# Fitting an antibody to a GIY-YIG domain

How does an antibody grip a surface where greasy side chains, charged groups and strand backbone lie side by side? Burying nonpolar atoms is usually favorable, but a polar group that loses its water needs a new partner. That is the problem posed by this target, a GIY-YIG domain-containing protein from the FCB group of bacteria.

Target sequence: MPFWVYILKSRTEDRYYIGSTQNLKKRLEEHNSKKKRWTSRFQPWEIMYSEAFSNRGEAVKRERMLKSKEGIKEKLQIIEKSNQVEHP

Starting antibody Fv: VH: EVQLVESGGGLVQPGGSLRLSCAASGFTIGSYYMSWVRQAPGKGPEWVANIWPGSGSTHYVDSVKGRFTISRDNAKNSLYLQMNSLRAEDTAVYYCARGMGGPWALEYWGQGTLVTVSS VL: DIQMTQSPSSLSASVGDRVTVTCRASEFVANFLNWYQQKPGKAPKVLIYAARNLQSGVPSRFSGSGSGTDFTLTISSLQPEDFATYYCQQGFDWTSTFGQGTKLEIK

Numbering is sequential along each chain and follows no antibody scheme. All structures and changes in binding described here are computed, and none is measured.

In the starting model, heavy-chain Trp104 lies against the strand bearing target Tyr49 and Ser50 and hydrogen-bonds to the latter's backbone. Light-chain Arg52 forms a salt bridge with target Glu46, though it is also near the like-charged target Arg11. Each step is compared with the incumbent, the best design so far.

## The aromatic contacts and their neighbors

Would light-chain p.Gln55Arg + p.Asp93Ile + p.Trp94Leu be preferred over the starting design? No, the start is predicted to bind better and stays.

In CDR-L3, Trp94 rests on target Pro2 and Asp93 grazes target Trp4, while Gln55 in CDR-L2 has no lasting contact. The replacements remove a large ring and make the antibody more positive. The variant cannot be placed reliably on the target, so contacts do not reveal the cause.

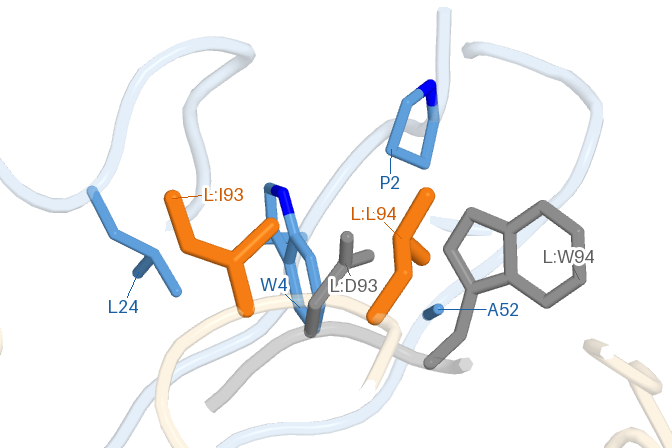
Light-chain p.Trp94Leu + p.Asp93Ile near target Pro2, Trp4, Leu24 and Ala52, with old side chains gray, new ones orange and target residues blue. These views use one predicted model apiece and draw its polar contacts as dashes; the description keeps to bonds found in a majority of the models.

Is binding increased, decreased or unchanged by heavy-chain p.Ser57Asp + light-chain p.Phe28Tyr + p.Phe32His? Decreased, in the prediction.

In CDR-L1, Phe28 meets target helix residues Lys25 and Leu28, and Phe32 covers target Ile47, Met48 and Tyr49. Heavy-chain Ser57 only brushes target Ala52 and Phe53. Making both rings more polar may weaken their packing, but the variant's position is uncertain and no replacement is isolated.

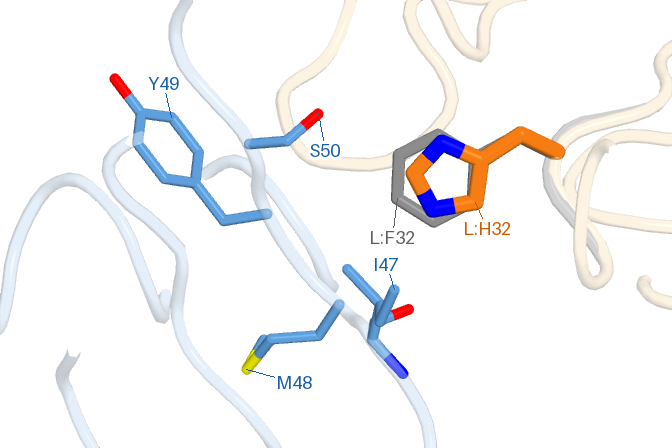
Light-chain p.Phe32His, overlaid on the earlier design's pose, beside target Ile47, Met48, Tyr49 and Ser50.

Gain, loss or no change from heavy-chain p.Ser31Lys + light-chain p.Phe32Tyr + p.Asp93Leu? A large predicted loss.

Heavy-chain Ser31 just reaches target Lys81, so a lysine there could be repelled. In the light chain, position 32 adds a hydroxyl near nonpolar target side chains, and position 93 loses its charge beside target Trp4. With no dependable model of the complex, each remains a suspect.

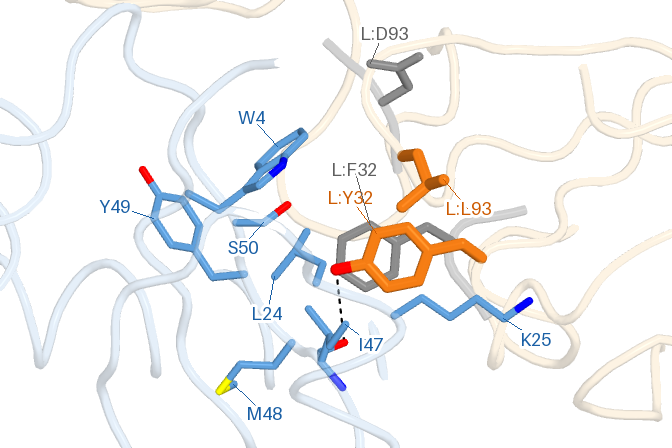
Light-chain p.Phe32Tyr + p.Asp93Leu with target residues including Trp4, Leu24, Ile47 and Tyr49.

Would heavy-chain p.Trp52Glu + p.Ser55Asp + light-chain p.Ser56Arg engage the target better than the incumbent? No, the prediction favors the incumbent.

In CDR-H2, Trp52 lies over target Glu51 and Ala52, and Ser55 meets target Phe53. Light-chain Ser56 has no steady partner. The new arrangement is unresolved, but losing a broad ring and bringing acids toward target Glu51 could cost packing and add repulsion.

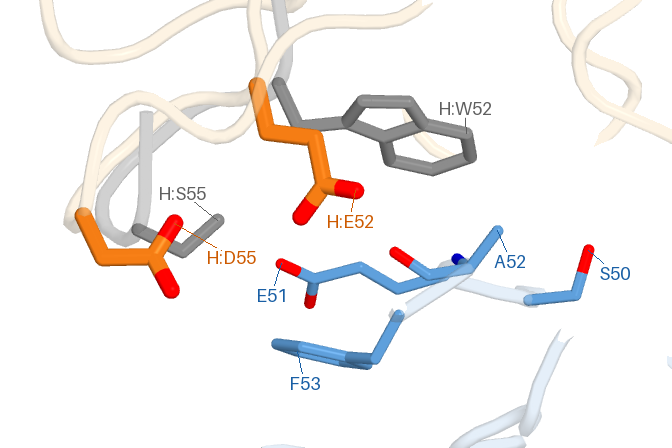
Heavy-chain p.Trp52Glu + p.Ser55Asp, superimposed on the earlier pose, near target Glu51, Ala52 and Phe53.

## Where CDR-H3 meets strand and helix

Does heavy-chain p.Gly102Ile + light-chain p.Phe32Tyr + p.Asp93Glu raise binding, lower it or leave it unchanged? It lowers predicted binding sharply.

Heavy-chain Gly102 skims target Met48, Tyr49 and Ser82, where isoleucine may not fit. Light-chain position 93 keeps its charge near target Trp4 but lengthens. Tyrosine at light-chain 32 again accompanies a large loss, though the combined changes and the lack of a reliable bound structure prevent blaming it.

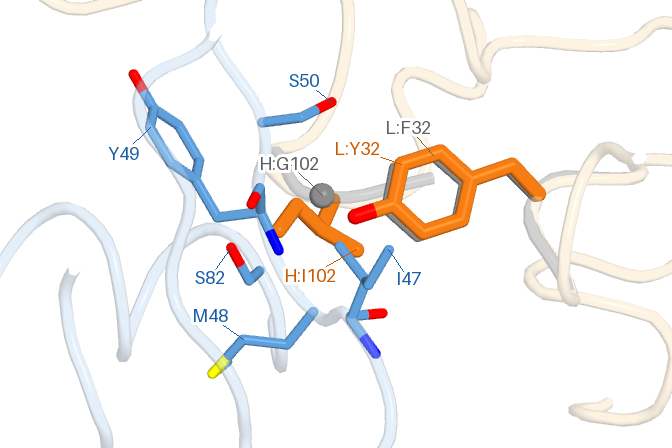
Light-chain p.Phe32Tyr + heavy-chain p.Gly102Ile, laid onto the earlier pose, with target Ile47 through Ser50 and Ser82.

Gain, loss or no change from heavy-chain p.Pro103Tyr alone? A large loss is predicted.

The proline makes glancing contact with target Met48 and Ser82, and the variant finds no convincing placement. Proline restricts the backbone, so its removal may alter the loop, and tyrosine's bulk may add crowding. A residue can matter despite touching little.

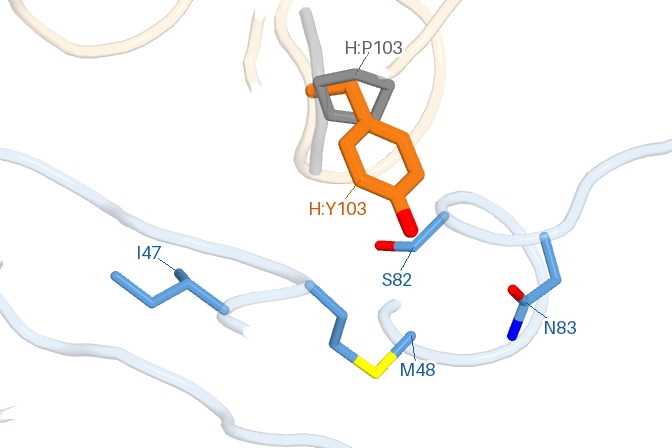
Heavy-chain p.Pro103Tyr, overlaid on the earlier pose, near target Ile47, Met48, Ser82 and Asn83.

Would heavy-chain p.Tyr32Val + p.Gly102Met + light-chain p.Phe28Glu be preferred? No, the incumbent is expected to bind far better.

Heavy-chain Tyr32, in CDR-H1, leans on target Lys81, as light-chain Phe28 does on target Lys25 and Leu28. Both rings disappear while heavy-chain 102 grows. Glutamate could in principle pair with target Lys25, but no trustworthy structure emerges to show it.

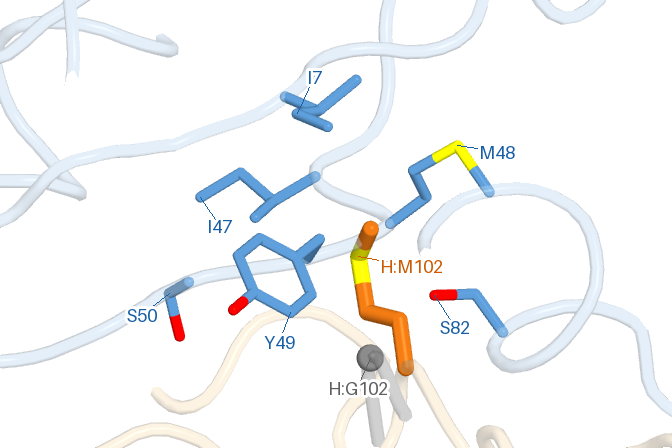
Heavy-chain p.Gly102Met, placed on the earlier pose, among target residues including Met48, Tyr49 and Ser82.

Is binding increased, decreased or unchanged by heavy-chain p.Gly102Arg + p.Glu107Ile + p.Tyr108Lys? Greatly decreased, as computed, so the start remains the incumbent.

Heavy-chain Glu107 and Tyr108 have no persistent target contacts, and the variant, with a much more positive CDR-H3, has no clear binding position. Isoleucine, methionine and arginine at heavy-chain 102 all accompany large losses. This suggests a need for glycine's size or flexibility, although none is tested alone.

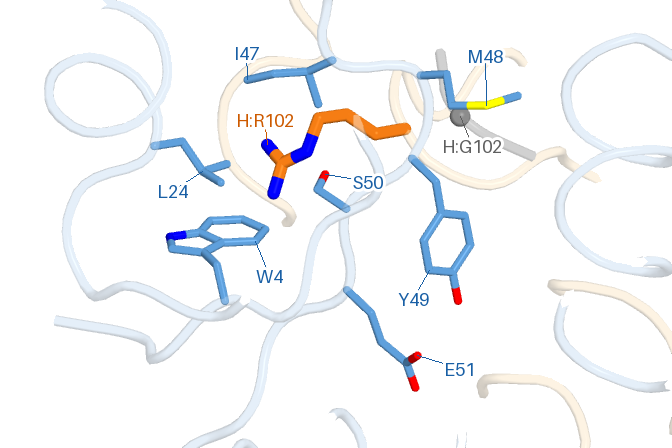
Heavy-chain p.Gly102Arg, superimposed on the earlier pose, with target Trp4, Leu24 and Ile47 through Glu51.

## Individual positions in CDR-L3, CDR-H3 and CDR-H2

Gain, loss or no change from light-chain p.Trp94Val? A large predicted gain, making this the incumbent.

Tryptophan rests against target Pro2, whereas valine meets both Pro2 and Trp4. The compact, branched side chain probably lets the surfaces fit more closely. The earlier leucine here came with other replacements, so its own effect is unknown.

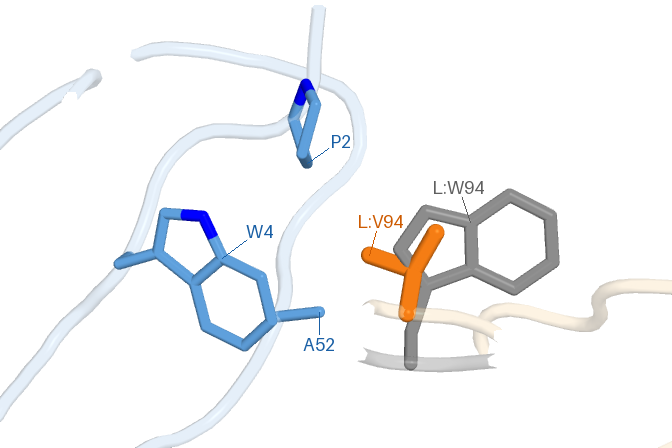
Light-chain p.Trp94Val beside target Pro2, Trp4 and Ala52.

Would heavy-chain p.Gly101Ile be preferred over this new incumbent? No, the incumbent is predicted to bind better.

Glycine lightly touches target Tyr49 and Ser82, while isoleucine presses against Tyr49 and Lys81. The added packing does not explain the loss; there may be a cost in accommodating it within the existing loop.

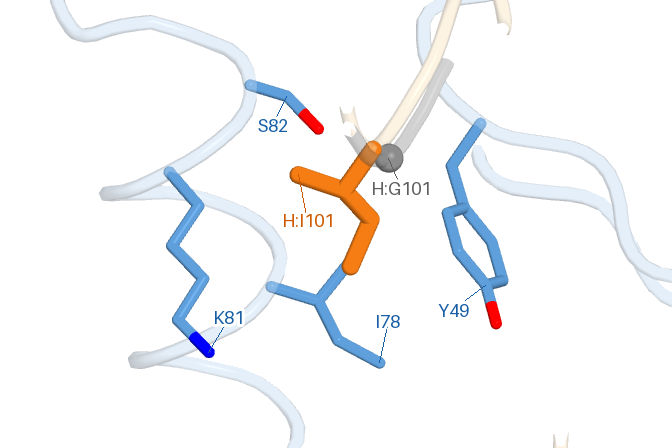
Heavy-chain p.Gly101Ile with target Tyr49, Ile78, Lys81 and Ser82.

Does heavy-chain p.Gly54Asn increase binding, decrease it or leave it unchanged? It increases predicted binding and is carried forward with light-chain Val94.

This CDR-H2 glycine has no stable contact, but asparagine hydrogen-bonds to target Glu51. Its neutral amide can donate to a carboxylate, a plausible source of the gain.

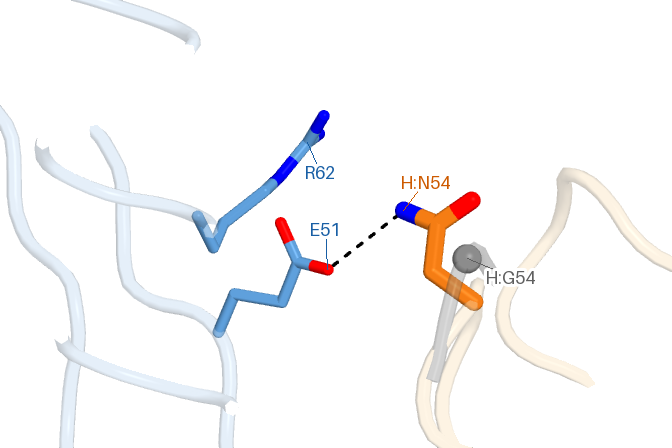
Heavy-chain p.Gly54Asn near target Glu51 and Arg62.

Gain, loss or no change from heavy-chain p.Pro103Val? A predicted loss, so proline stays.

In this incumbent the proline has no steady target contact, and valine only grazes target Met48. Elsewhere, light-chain Phe32 gains contact with target Ser50, and heavy-chain Tyr32 loses a hydrogen bond to target Lys81. These changes suggest a shifted interface without establishing why it fares worse.

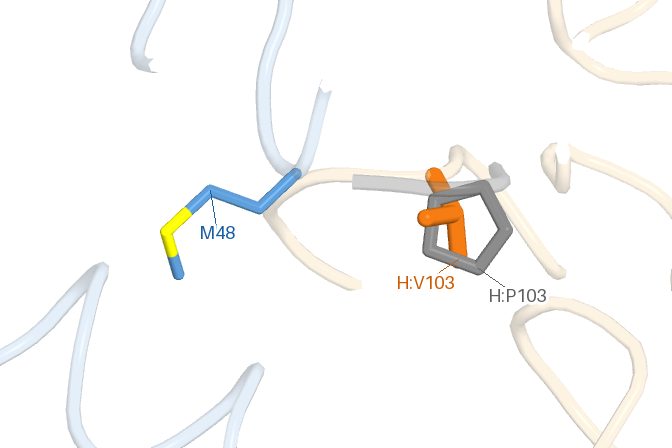
Heavy-chain p.Pro103Val beside target Met48.

Would light-chain p.Gly91Thr improve on the incumbent? No, its modelled binding is weaker.

Neither residue at this CDR-L3 position holds a target contact, so the effect is presumably indirect. Light-chain Phe28 picks up target Leu28, while the bond from heavy-chain Tyr32 to target Lys81 again disappears.

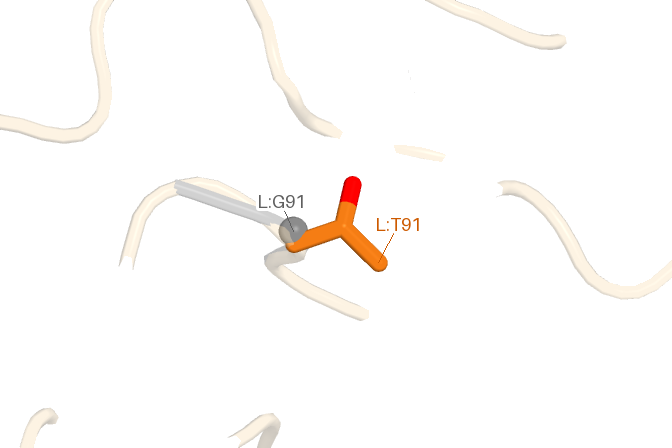
Light-chain p.Gly91Thr, with no target residue near enough to draw.

## Around target Lys81

Is binding increased, decreased or unchanged by heavy-chain p.Tyr32Pro + p.Asn54Met + light-chain p.Phe28Val? Strongly decreased in the prediction, and the incumbent stands.

Heavy-chain Pro32 loses the hydrogen bond to target Lys81. Heavy-chain Met54 trades asparagine's bond to target Glu51 for one through its backbone and lies against target Glu51, Phe53 and Arg62. Light-chain Val28 still reaches target Lys25. The contacts hardly explain so large a loss; proline distorting CDR-H1 is one possibility.

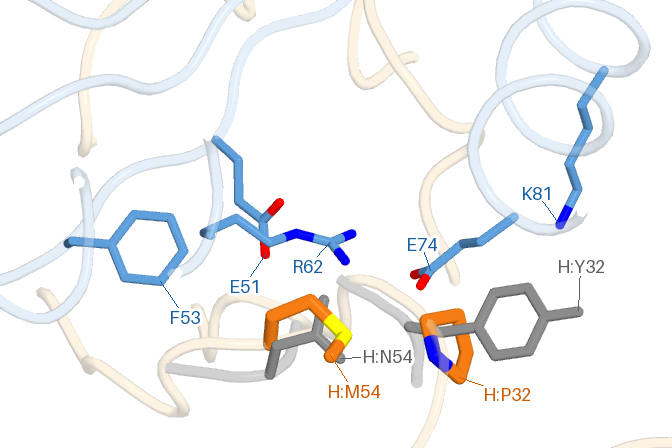
Heavy-chain p.Asn54Met + p.Tyr32Pro with target Glu51, Phe53, Arg62, Glu74 and Lys81.

Gain, loss or no change from heavy-chain p.Tyr32Phe? Essentially no predicted change, and tyrosine is retained.

Without the hydroxyl, the bond to target Lys81 vanishes and the ring has no lasting contact. That bond therefore seems to contribute little, and its disappearance is unlikely to explain the preceding losses.

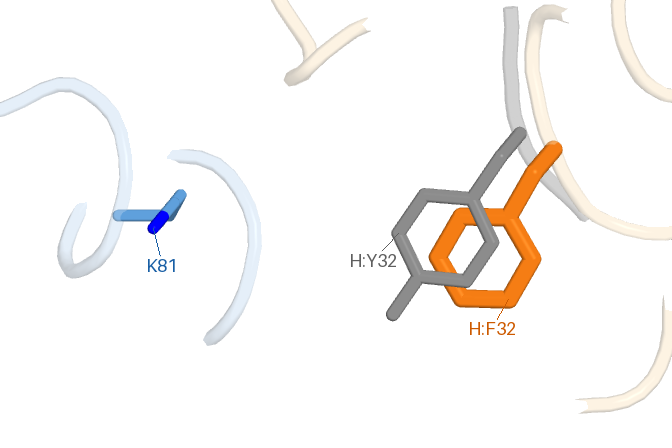
Heavy-chain p.Tyr32Phe beside target Lys81.

Would heavy-chain p.Gly101Ile + p.Pro103Val + light-chain p.Gly91Thr be preferred over the incumbent? Yes, it is predicted to bind better, and all three are kept.

Where glycine only brushed the surface, heavy-chain Ile101 sits against target Tyr49, Lys81 and Ile78, the last a contact it lacks as a lone replacement. Heavy-chain Val103 skims target Ile47 and Met48, while light-chain Thr91 still has no steady target partner. Light-chain Asn31 gains a hydrogen bond to the backbone of target Ile47, and light-chain Phe32 exchanges target Met48 and Tyr49 for Ser50.

Each replacement loses alone, so the gain suggests that they reshape the loops together. None can take sole credit, and the lone isoleucine test also predates heavy-chain Asn54.

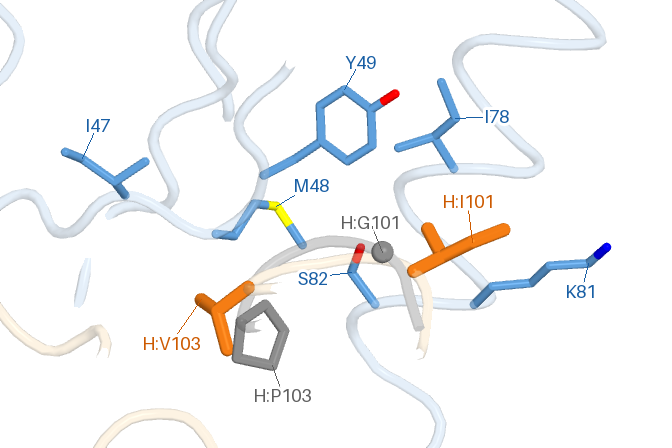
Heavy-chain p.Gly101Ile + p.Pro103Val among target Ile47, Met48, Tyr49, Ile78, Lys81 and Ser82.

## The whole interface

The best design carries heavy-chain p.Gly54Asn + p.Gly101Ile + p.Pro103Val and light-chain p.Gly91Thr + p.Trp94Val. Its interface is modelled with confidence, and it is predicted to bind far better than the start.

Final sequence: VH: EVQLVESGGGLVQPGGSLRLSCAASGFTIGSYYMSWVRQAPGKGPEWVANIWPNSGSTHYVDSVKGRFTISRDNAKNSLYLQMNSLRAEDTAVYYCARGMIGVWALEYWGQGTLVTVSS VL: DIQMTQSPSSLSASVGDRVTVTCRASEFVANFLNWYQQKPGKAPKVLIYAARNLQSGVPSRFSGSGSGTDFTLTISSLQPEDFATYYCQQTFDVTSTFGQGTKLEIK

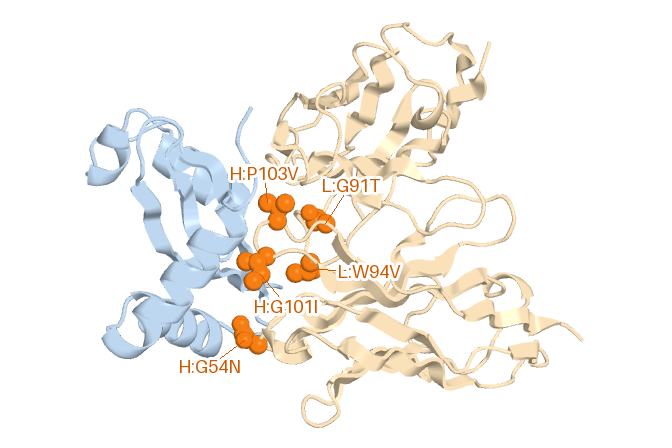
The final complex, with the target pale blue, the antibody pale orange and side chains that differ from the start as orange spheres.

What does this target want from a binder? Along its strands, the predictions favor aromatic side chains: heavy-chain Trp104 on target Tyr49, heavy-chain Trp52 on target Trp4, Glu51 and Ala52, and light-chain Phe32 on target Ile47 and Ser50. Light-chain Phe28 and Phe92 cover the helix around target Leu24 and Lys25. None of these rings is tested individually.

The clearest preferences are for a compact valine at light-chain 94, against target Pro2 and Trp4, and a hydrogen-bonding amide at heavy-chain 54, facing target Glu51. Light-chain Asn31 and Arg52 supply polar partners for target Glu46. Nonpolar heavy-chain Ile101 bridges strand and helix, but is favored only in the design that also has heavy-chain Val103 and light-chain Thr91.

The predictions argue against tyrosine at heavy-chain 103. More tentatively, because those steps combine replacements, they discourage bulk in place of heavy-chain Gly102, acids at heavy-chain 52 and 55, and more polar rings at light-chain 32.